# Exploring a nanobody interface with a peptidase C39-like protein

The target is a peptidase C39-like domain-containing protein from the Terrabacteria group: MQPTQLAVNLIKQMPELPTGCEITAVTMMLQYAGQPVDKVTLAHEMPYDDSDWNKGFVGDPFTENGDSIYPPALVGLVTKYAGHAVDLSGKSITQLKQFLAEKQHPIVVWVGQFDGFATHALVMTGFDDQQIYYNDCWTGERTFMSTEGFEQIRLKKMKLAISY

The starting binder is a 113-residue nanobody: QVQLQESGGGLVQAGGSLRLSCAASGNTSGLYLMGWYRQAPGKEREFVAAIFDNGYSFYADSVKGRFTISRDNAKNTVYLQMNSLKPEDTAVYYCASADPDYWGQGTQVTVSS

Co-folded model of the target and the binder:
Amino acid sequence: MQPTQLAVNLIKQMPELPTGCEITAVTMMLQYAGQPVDKVTLAHEMPYDDSDWNKGFVGDPFTENGDSIYPPALVGLVTKYAGHAVDLSGKSITQLKQFLAEKQHPIVVWVGQFDGFATHALVMTGFDDQQIYYNDCWTGERTFMSTEGFEQIRLKKMKLAISY
Amino acid sequence: QVQLQESGGGLVQAGGSLRLSCAASGNTSGLYLMGWYRQAPGKEREFVAAIFDNGYSFYADSVKGRFTISRDNAKNTVYLQMNSLKPEDTAVYYCASADPDYWGQGTQVTVSS
């Protein structure tokens, strides 16, 4: 499988979105898709719900009291801007690498127990034989970790993932 | 704290079926996403299927079309219906929740050829 690295813009979630990691990650992915969107606009446009992460963001992402949003709730927003959405939840890391290499699209992934969060979102931007490359909107870094390490943090969130 | 208890494992011939159950007890509020993993001897644990509290579900490609995950929120129980079983499905099957991260003790499924 051919090594891949995609030039995805890096966007920090702070200061505007203390709990908006998912929508900031989606913003990075949609900018890569060529869409002139920003994280605050998308944070207002995404669906909200009182209690169901599959229907919308629970809480307020502009404060520290936000909770989360999951791929089913984001399908509509991603489809609006990118023309379609692909729910990659449950896919193995080999399948994500294949998708990234074949489609040349970054992937928003959910991870657990990472960066001090029970639930966090990263943008998978590439891989080589040993490493997964990703953008982290919390730390503000383009970085990498071992494939095994990346899979361990994904397992904590049932391998939830979305692309276009 | 939440306890997850699997049941329904056993020995079955290839082509057969089993139904696994996972009963959650304790403080079960907030169990939005639950699922099943499996681990065969000498292999890493792998994802099988997951289901949200509203019924939306998703599967590993290796089991799609053969396995069905469901849940009964009133009983705090998640089920895995496994049809058309193959020897490669032999593993210990673990029930799990995502955030908070709870795991069951596992139930053995053995599929003979």

The site consists mostly of target loops, with some helix and strand. It includes S51 to N54, Y70 and P72, S89 and G90, and L155 to L160, mixing hydrophobic, polar and charged residues. Numbering is sequential along each chain and follows no antibody scheme. All structures and binding effects here are computed rather than measured.

## 1. A98G

Binder A98 lies in CDR3, with unknown contacts because the starting design cannot be placed reliably on the target. Predicted affinity for the A98G mutant goes down. Its placement is also uncertain, so contacts cannot explain the drop, and alanine stays.

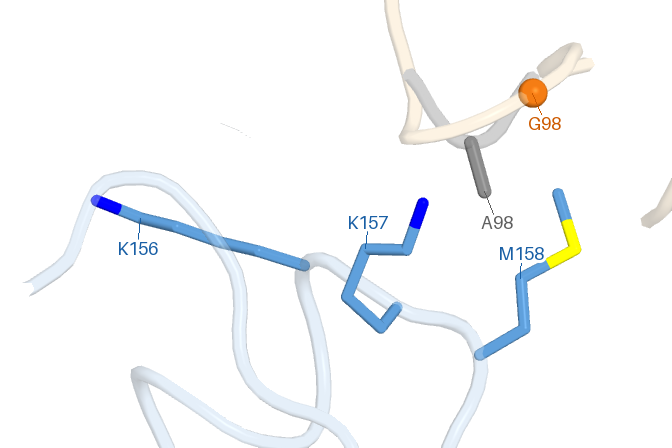
A98G is shown with the old side chain in gray, the new residue in orange, and target K156, K157 and M158 in blue. The close-ups each come from a single predicted structure, whose polar contacts are dashed; the description keeps to bonds found in a majority of the models.

## 2. A96T

Binder A96, also in CDR3, likewise has no known partners. The A96T mutant is predicted to bind worse than the start. Threonine adds a branched, polar side chain, but there is still no dependable pose to explain the result. The change is dropped.

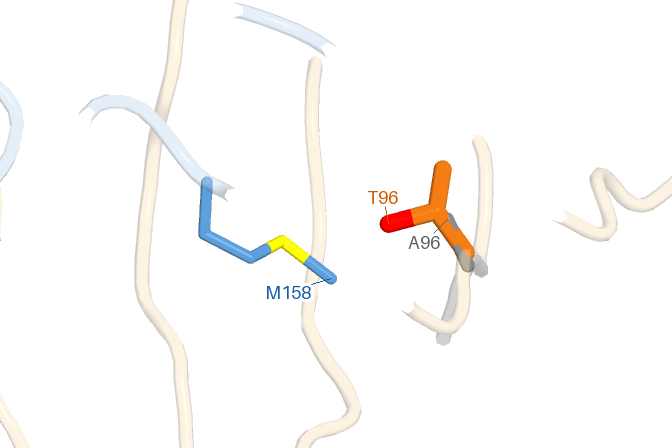
A96T is shown with target M158.

## 3. D53N

Binder D53 is an acidic CDR2 residue whose contacts are also unknown. Following D53N, the nanobody is predicted to bind more strongly, making this the best design so far. A pose emerges in which N53 grazes target D52 and N54. Removing a negative charge beside the target's aspartate plausibly relieves repulsion.

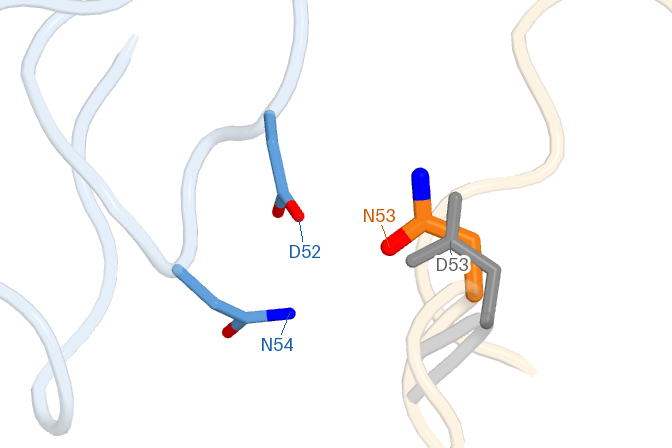
D53N is shown with target D52 and N54.

## 4. F58Y

In CDR2, binder F58 rests against target S89, G90, M158 and L160. The F58Y substitution enhances computed affinity and is carried forward. Tyrosine keeps those contacts and adds a hydrogen bond to the backbone of target M158, the likely source of the gain.

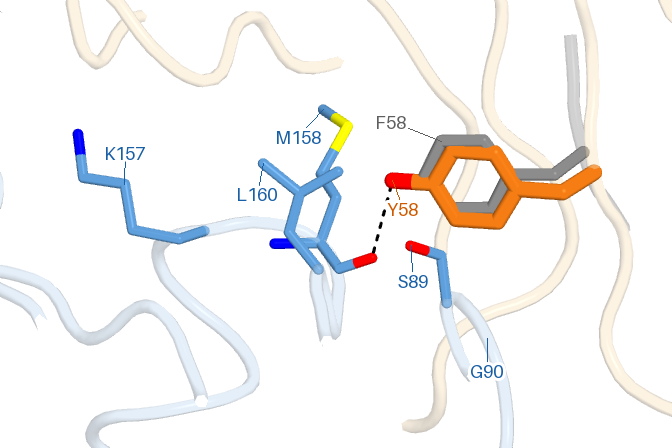
F58Y is shown with target S89, G90, M158 and L160.

## 5. G35R

Binder G35, in CDR1, makes only glancing contact with target M158. G35R is expected to weaken binding greatly, so glycine stays. The mutant has no reliable pose, perhaps because a long, charged side chain cannot fit here.

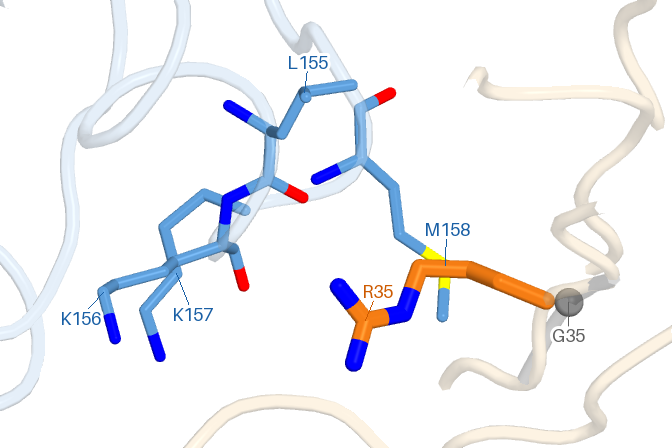
G35R is laid onto the earlier design's pose, with target L155 to M158.

## 6. P100Y

Binder P100, in CDR3, has no lasting contact with the target. The sequence containing P100Y is modelled to bind more tightly and becomes the best design so far.

Y100 lies against target W53, and binder N53 gains a hydrogen bond to target D52. Binder D61 and D99 lose their salt bridges to target K91 and K157 respectively, and D99 also loses a hydrogen bond to target T119. The new contacts apparently outweigh these losses.

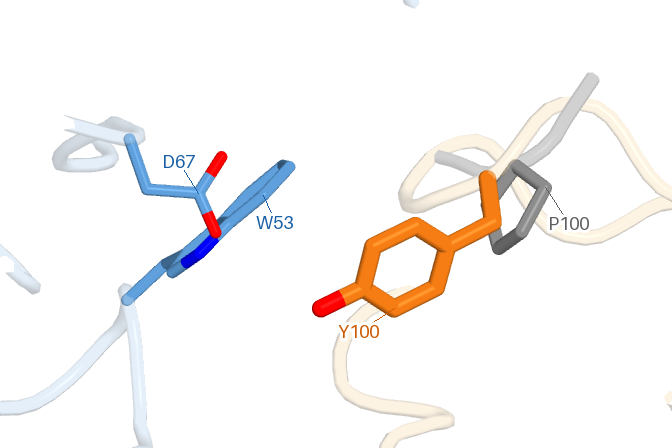
P100Y is shown with target W53 and D67.

## 7. D101L

Binder D101, in CDR3, only brushes target Q113. Predicted affinity for the D101L mutant goes up, and the change is kept. Leucine nestles against target Q113, A118 and K156, while binder D99 gains a backbone hydrogen bond to target K157. The alanine and the carbon-rich stems of glutamine and lysine probably suit a nonpolar partner.

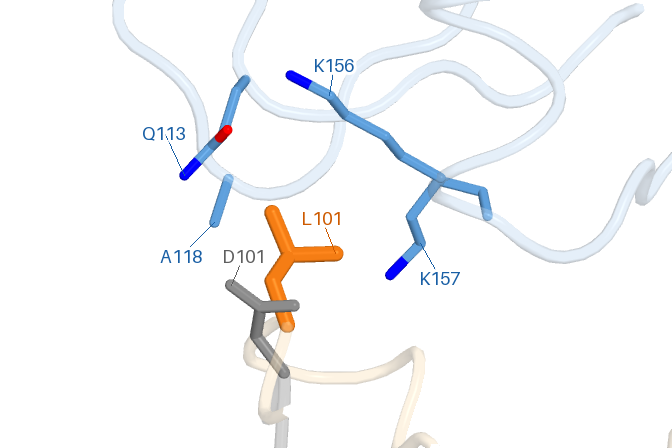
D101L is shown with target Q113, A118, K156 and K157.

## 8. F52Q

In CDR2, binder F52 contacts target N54, Y70, P72 and L160. The F52Q mutant is predicted to bind far worse, so phenylalanine stays.

Glutamine hydrogen-bonds to target N54 and still touches Y70, but gives up P72 and L160. Elsewhere, binder Y56 and D61 gain contacts while Y32, F47 and N53 lose some. These gains seem a poor trade for the ring's broad hydrophobic surface.

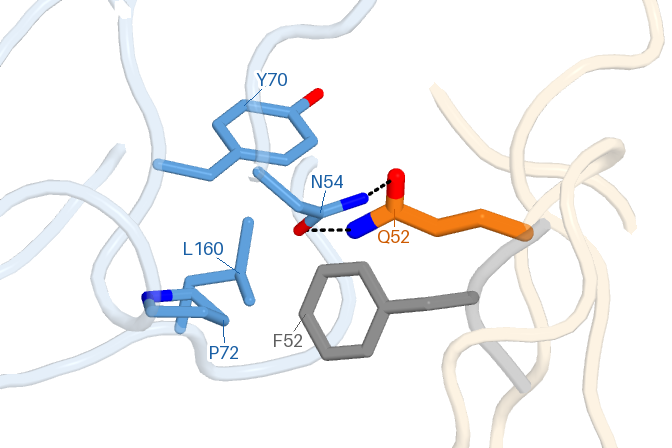
F52Q is shown with target N54, Y70, P72 and L160.

## 9. L101F

Binder L101 sits against target Q113, A118 and K156. Following L101F, the nanobody is expected to bind about as strongly as before, and leucine remains. The ring additionally reaches target G112 and K157, but binder D99 loses its backbone hydrogen bond to that lysine. The two effects may cancel.

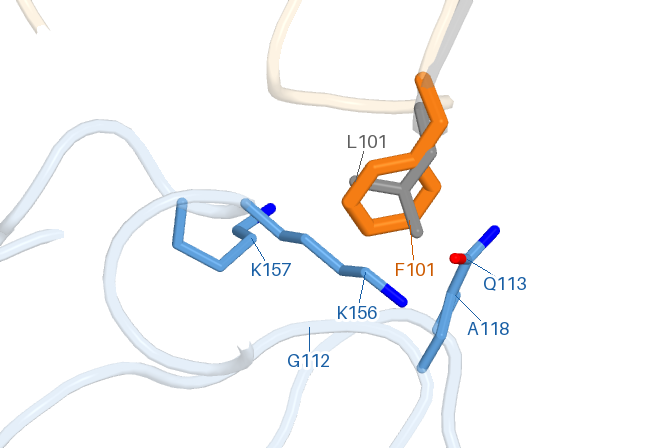
L101F is shown with target G112, Q113, A118, K156 and K157.

## 10. Y100S

In the best design so far, binder Y100 touches target W53 and also hydrogen-bonds to target D67. The Y100S substitution sharply reduces predicted affinity and is dropped.

Serine finds no stable partner. Binder Y32 trades target S51 and D52 for Y70, and the salt bridges of binder D61 and D99 return. As with proline here, those bridges apparently cannot make up for the missing tyrosine.

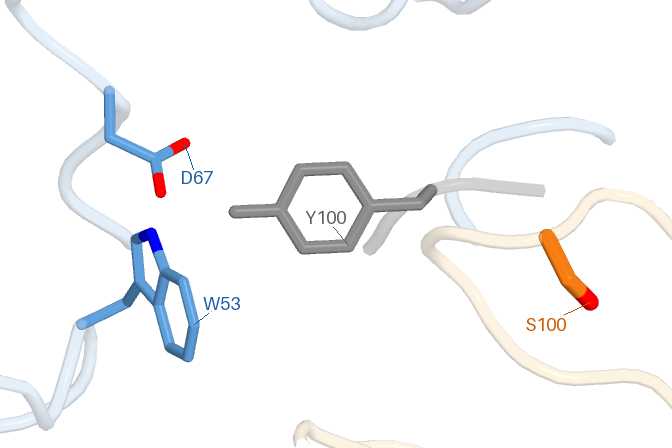
Y100S is shown with target W53 and D67.

## 11. A98Q

Binder A98 now tucks against target K157 and M158, with a backbone hydrogen bond to K157. A98Q is expected to weaken binding greatly, so alanine stays.

Glutamine keeps the bond but loses the packing. Although binder Y100 gains contact with target K156, binder D99 loses its hold on target W53, Y70 and K157. Since glycine also fared worse in the starting design, a methyl group may be the size that fits.

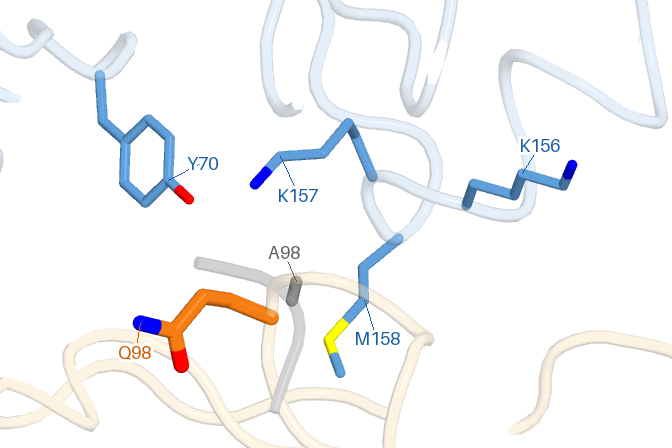
A98Q is shown with target Y70, K156, K157 and M158.

## 12. L101E

Binder L101 presents a nonpolar surface to target Q113, A118 and K156. The sequence containing L101E is modelled to bind much more loosely and is set aside.

Glutamate keeps target Q113 and K156 but loses A118. Binder D99 loses its backbone bond to target K157, and binder Y100 leaves target W53. Taken with aspartate, leucine and phenylalanine, this suggests a patch that prefers hydrophobic groups to acids, despite its nearby lysines.

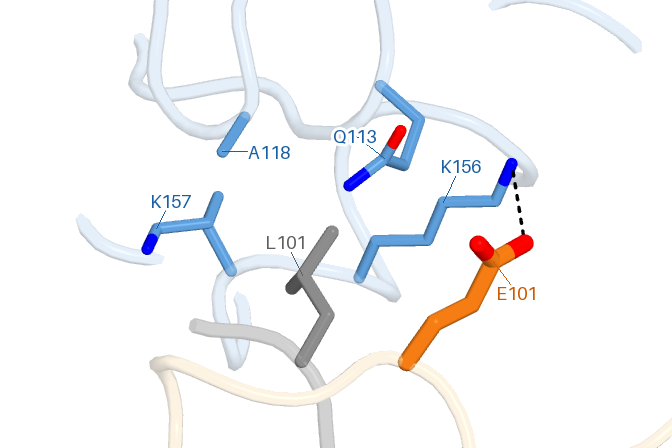
L101E is shown with target Q113, A118, K156 and K157.

## 13. L33I

In CDR1, binder L33 meets target Y70, M158 and L160. Predicted affinity for the L33I mutant falls steeply, so leucine stays. Isoleucine misses target L160, binder F52 parts from target Y70, and binder D99 loses its backbone bond to target K157. The two side chains are isomers, so the branch point probably matters.

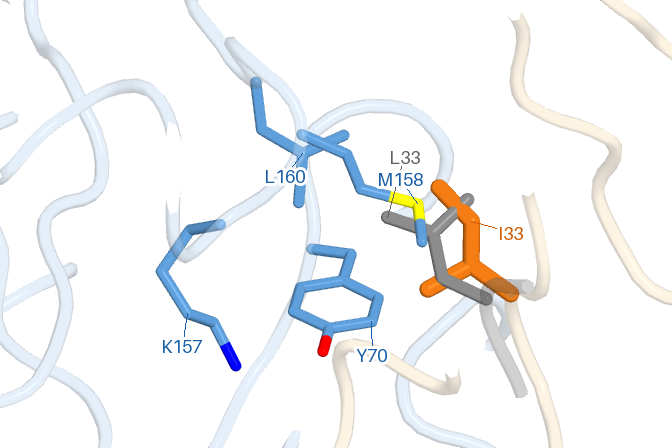
L33I is shown with target Y70, K157, M158 and L160.

## 14. Y32M

Binder Y32, in CDR1, lies along target S51, D52 and W53 and hydrogen-bonds to the S51 backbone. The Y32M mutant is predicted to bind better and becomes the best design so far. Methionine touches only target D52 and W53. Its flexibility may ease the fit, but the contacts alone do not explain the gain.

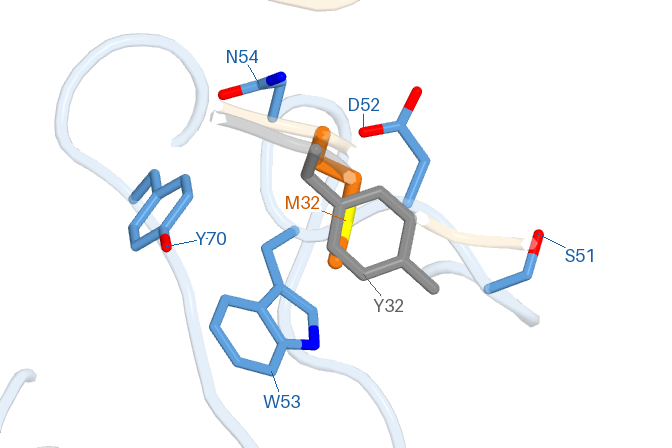
Y32M is shown with target S51 to N54 and Y70.

## 15. Y59R

Binder Y59, in CDR2, just skims target G90. Following Y59R, computed binding is about as strong as before, and tyrosine remains. Arginine makes no persistent contact, suggesting that this position contributes little to the interface.

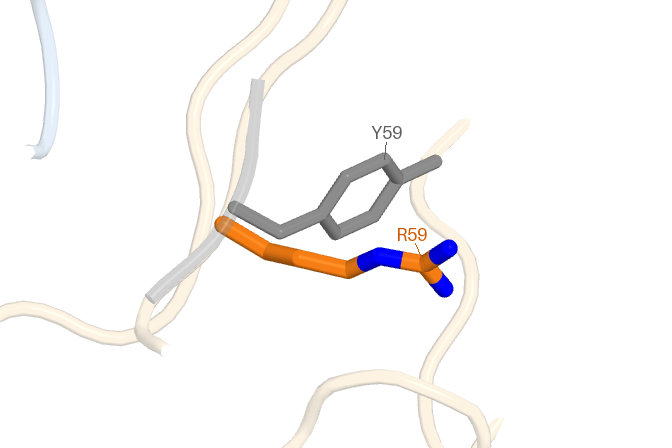
Y59R is shown with no target residue close enough to draw.

## 16. L33Y

Binder L33 occupies the hydrophobic patch formed by target Y70, M158 and L160. The L33Y substitution greatly reduces predicted affinity and is dropped. The mutant cannot be placed with confidence. Tyrosine may be too bulky, which, together with isoleucine's result, points to a space closely matched to leucine.

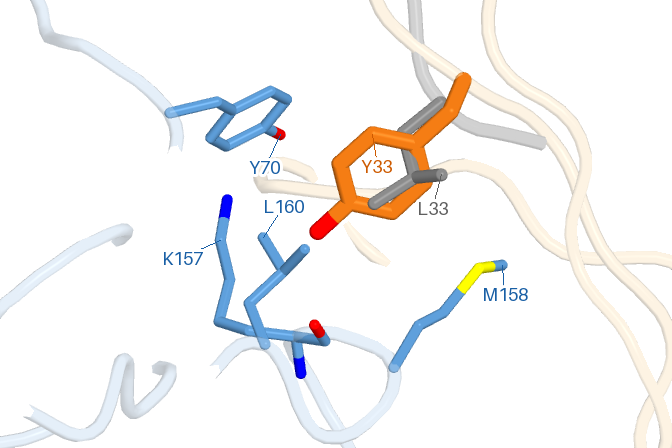
L33Y is laid onto the earlier design's pose, with target Y70, K157, M158 and L160.

## 17. Y58R

Binder Y58 now rests on target S89 and G90 and hydrogen-bonds to the backbone of target M158. Y58R is expected to weaken binding severely, so tyrosine stays. No trustworthy pose remains to show why, though losing the ring and adding positive charge near target K159 could both contribute.

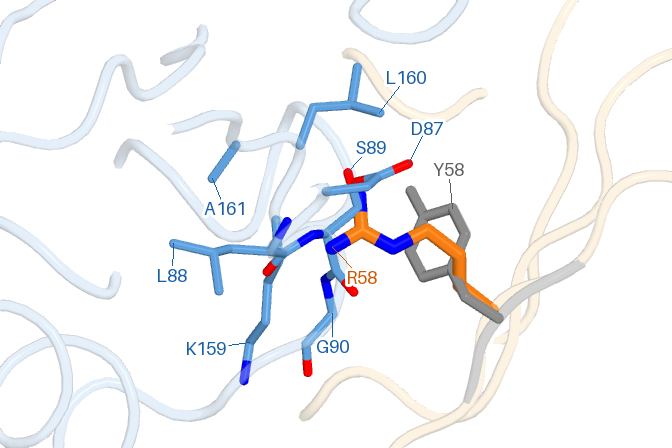
Y58R is laid onto the earlier design's pose, with target D87 to G90 and K159 to A161.

## The final design and what the target favors

The best design overall carries Y32M/D53N/F58Y/P100Y/D101L. It is predicted to bind far better than the start, through a confidently modelled interface.

Its sequence is: QVQLQESGGGLVQAGGSLRLSCAASGNTSGLMLMGWYRQAPGKEREFVAAIFNNGYSYYADSVKGRFTISRDNAKNTVYLQMNSLKPEDTAVYYCASADYLYWGQGTQVTVSS

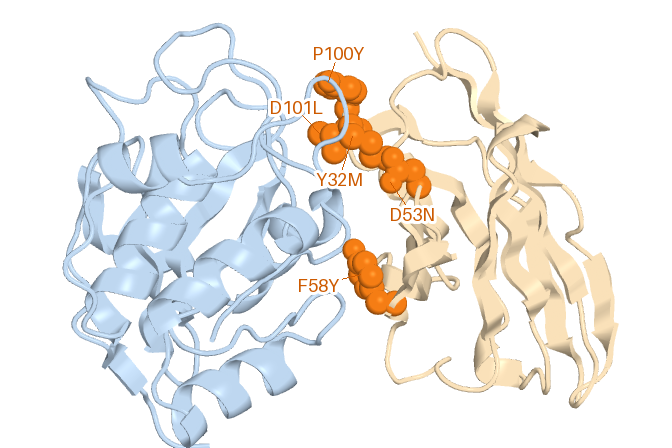
The final complex shows the target in pale blue and the binder in pale orange, with side chains that differ from the start as orange spheres.

The predictions favor well-fitted hydrophobic contact around target Y70, M158 and L160, supplied by leucine at binder position 33, phenylalanine at 52 and alanine at 98. Binder A50 and the framework residues Y37 and F47 also surround target M158, although they were never varied. Tyrosine at binder position 58 adds a hydrogen bond to that methionine's backbone.

In CDR3, they favor tyrosine at 100, facing target W53 and D67, and leucine or phenylalanine at 101, facing target Q113, A118 and K156. Binder D99 ties this loop to target W53, Y70 and K157. Beside target D52, they prefer neutral asparagine at binder position 53 and methionine at 32.

In the binder, the predictions argue against acids at 53 and 101, arginine at 35 and 58, threonine at 96, reshaping L33 or A98, and trading the rings at 52 and 100 for smaller polar groups. At this site, an added hydrogen bond appears most useful when the surrounding packing stays intact.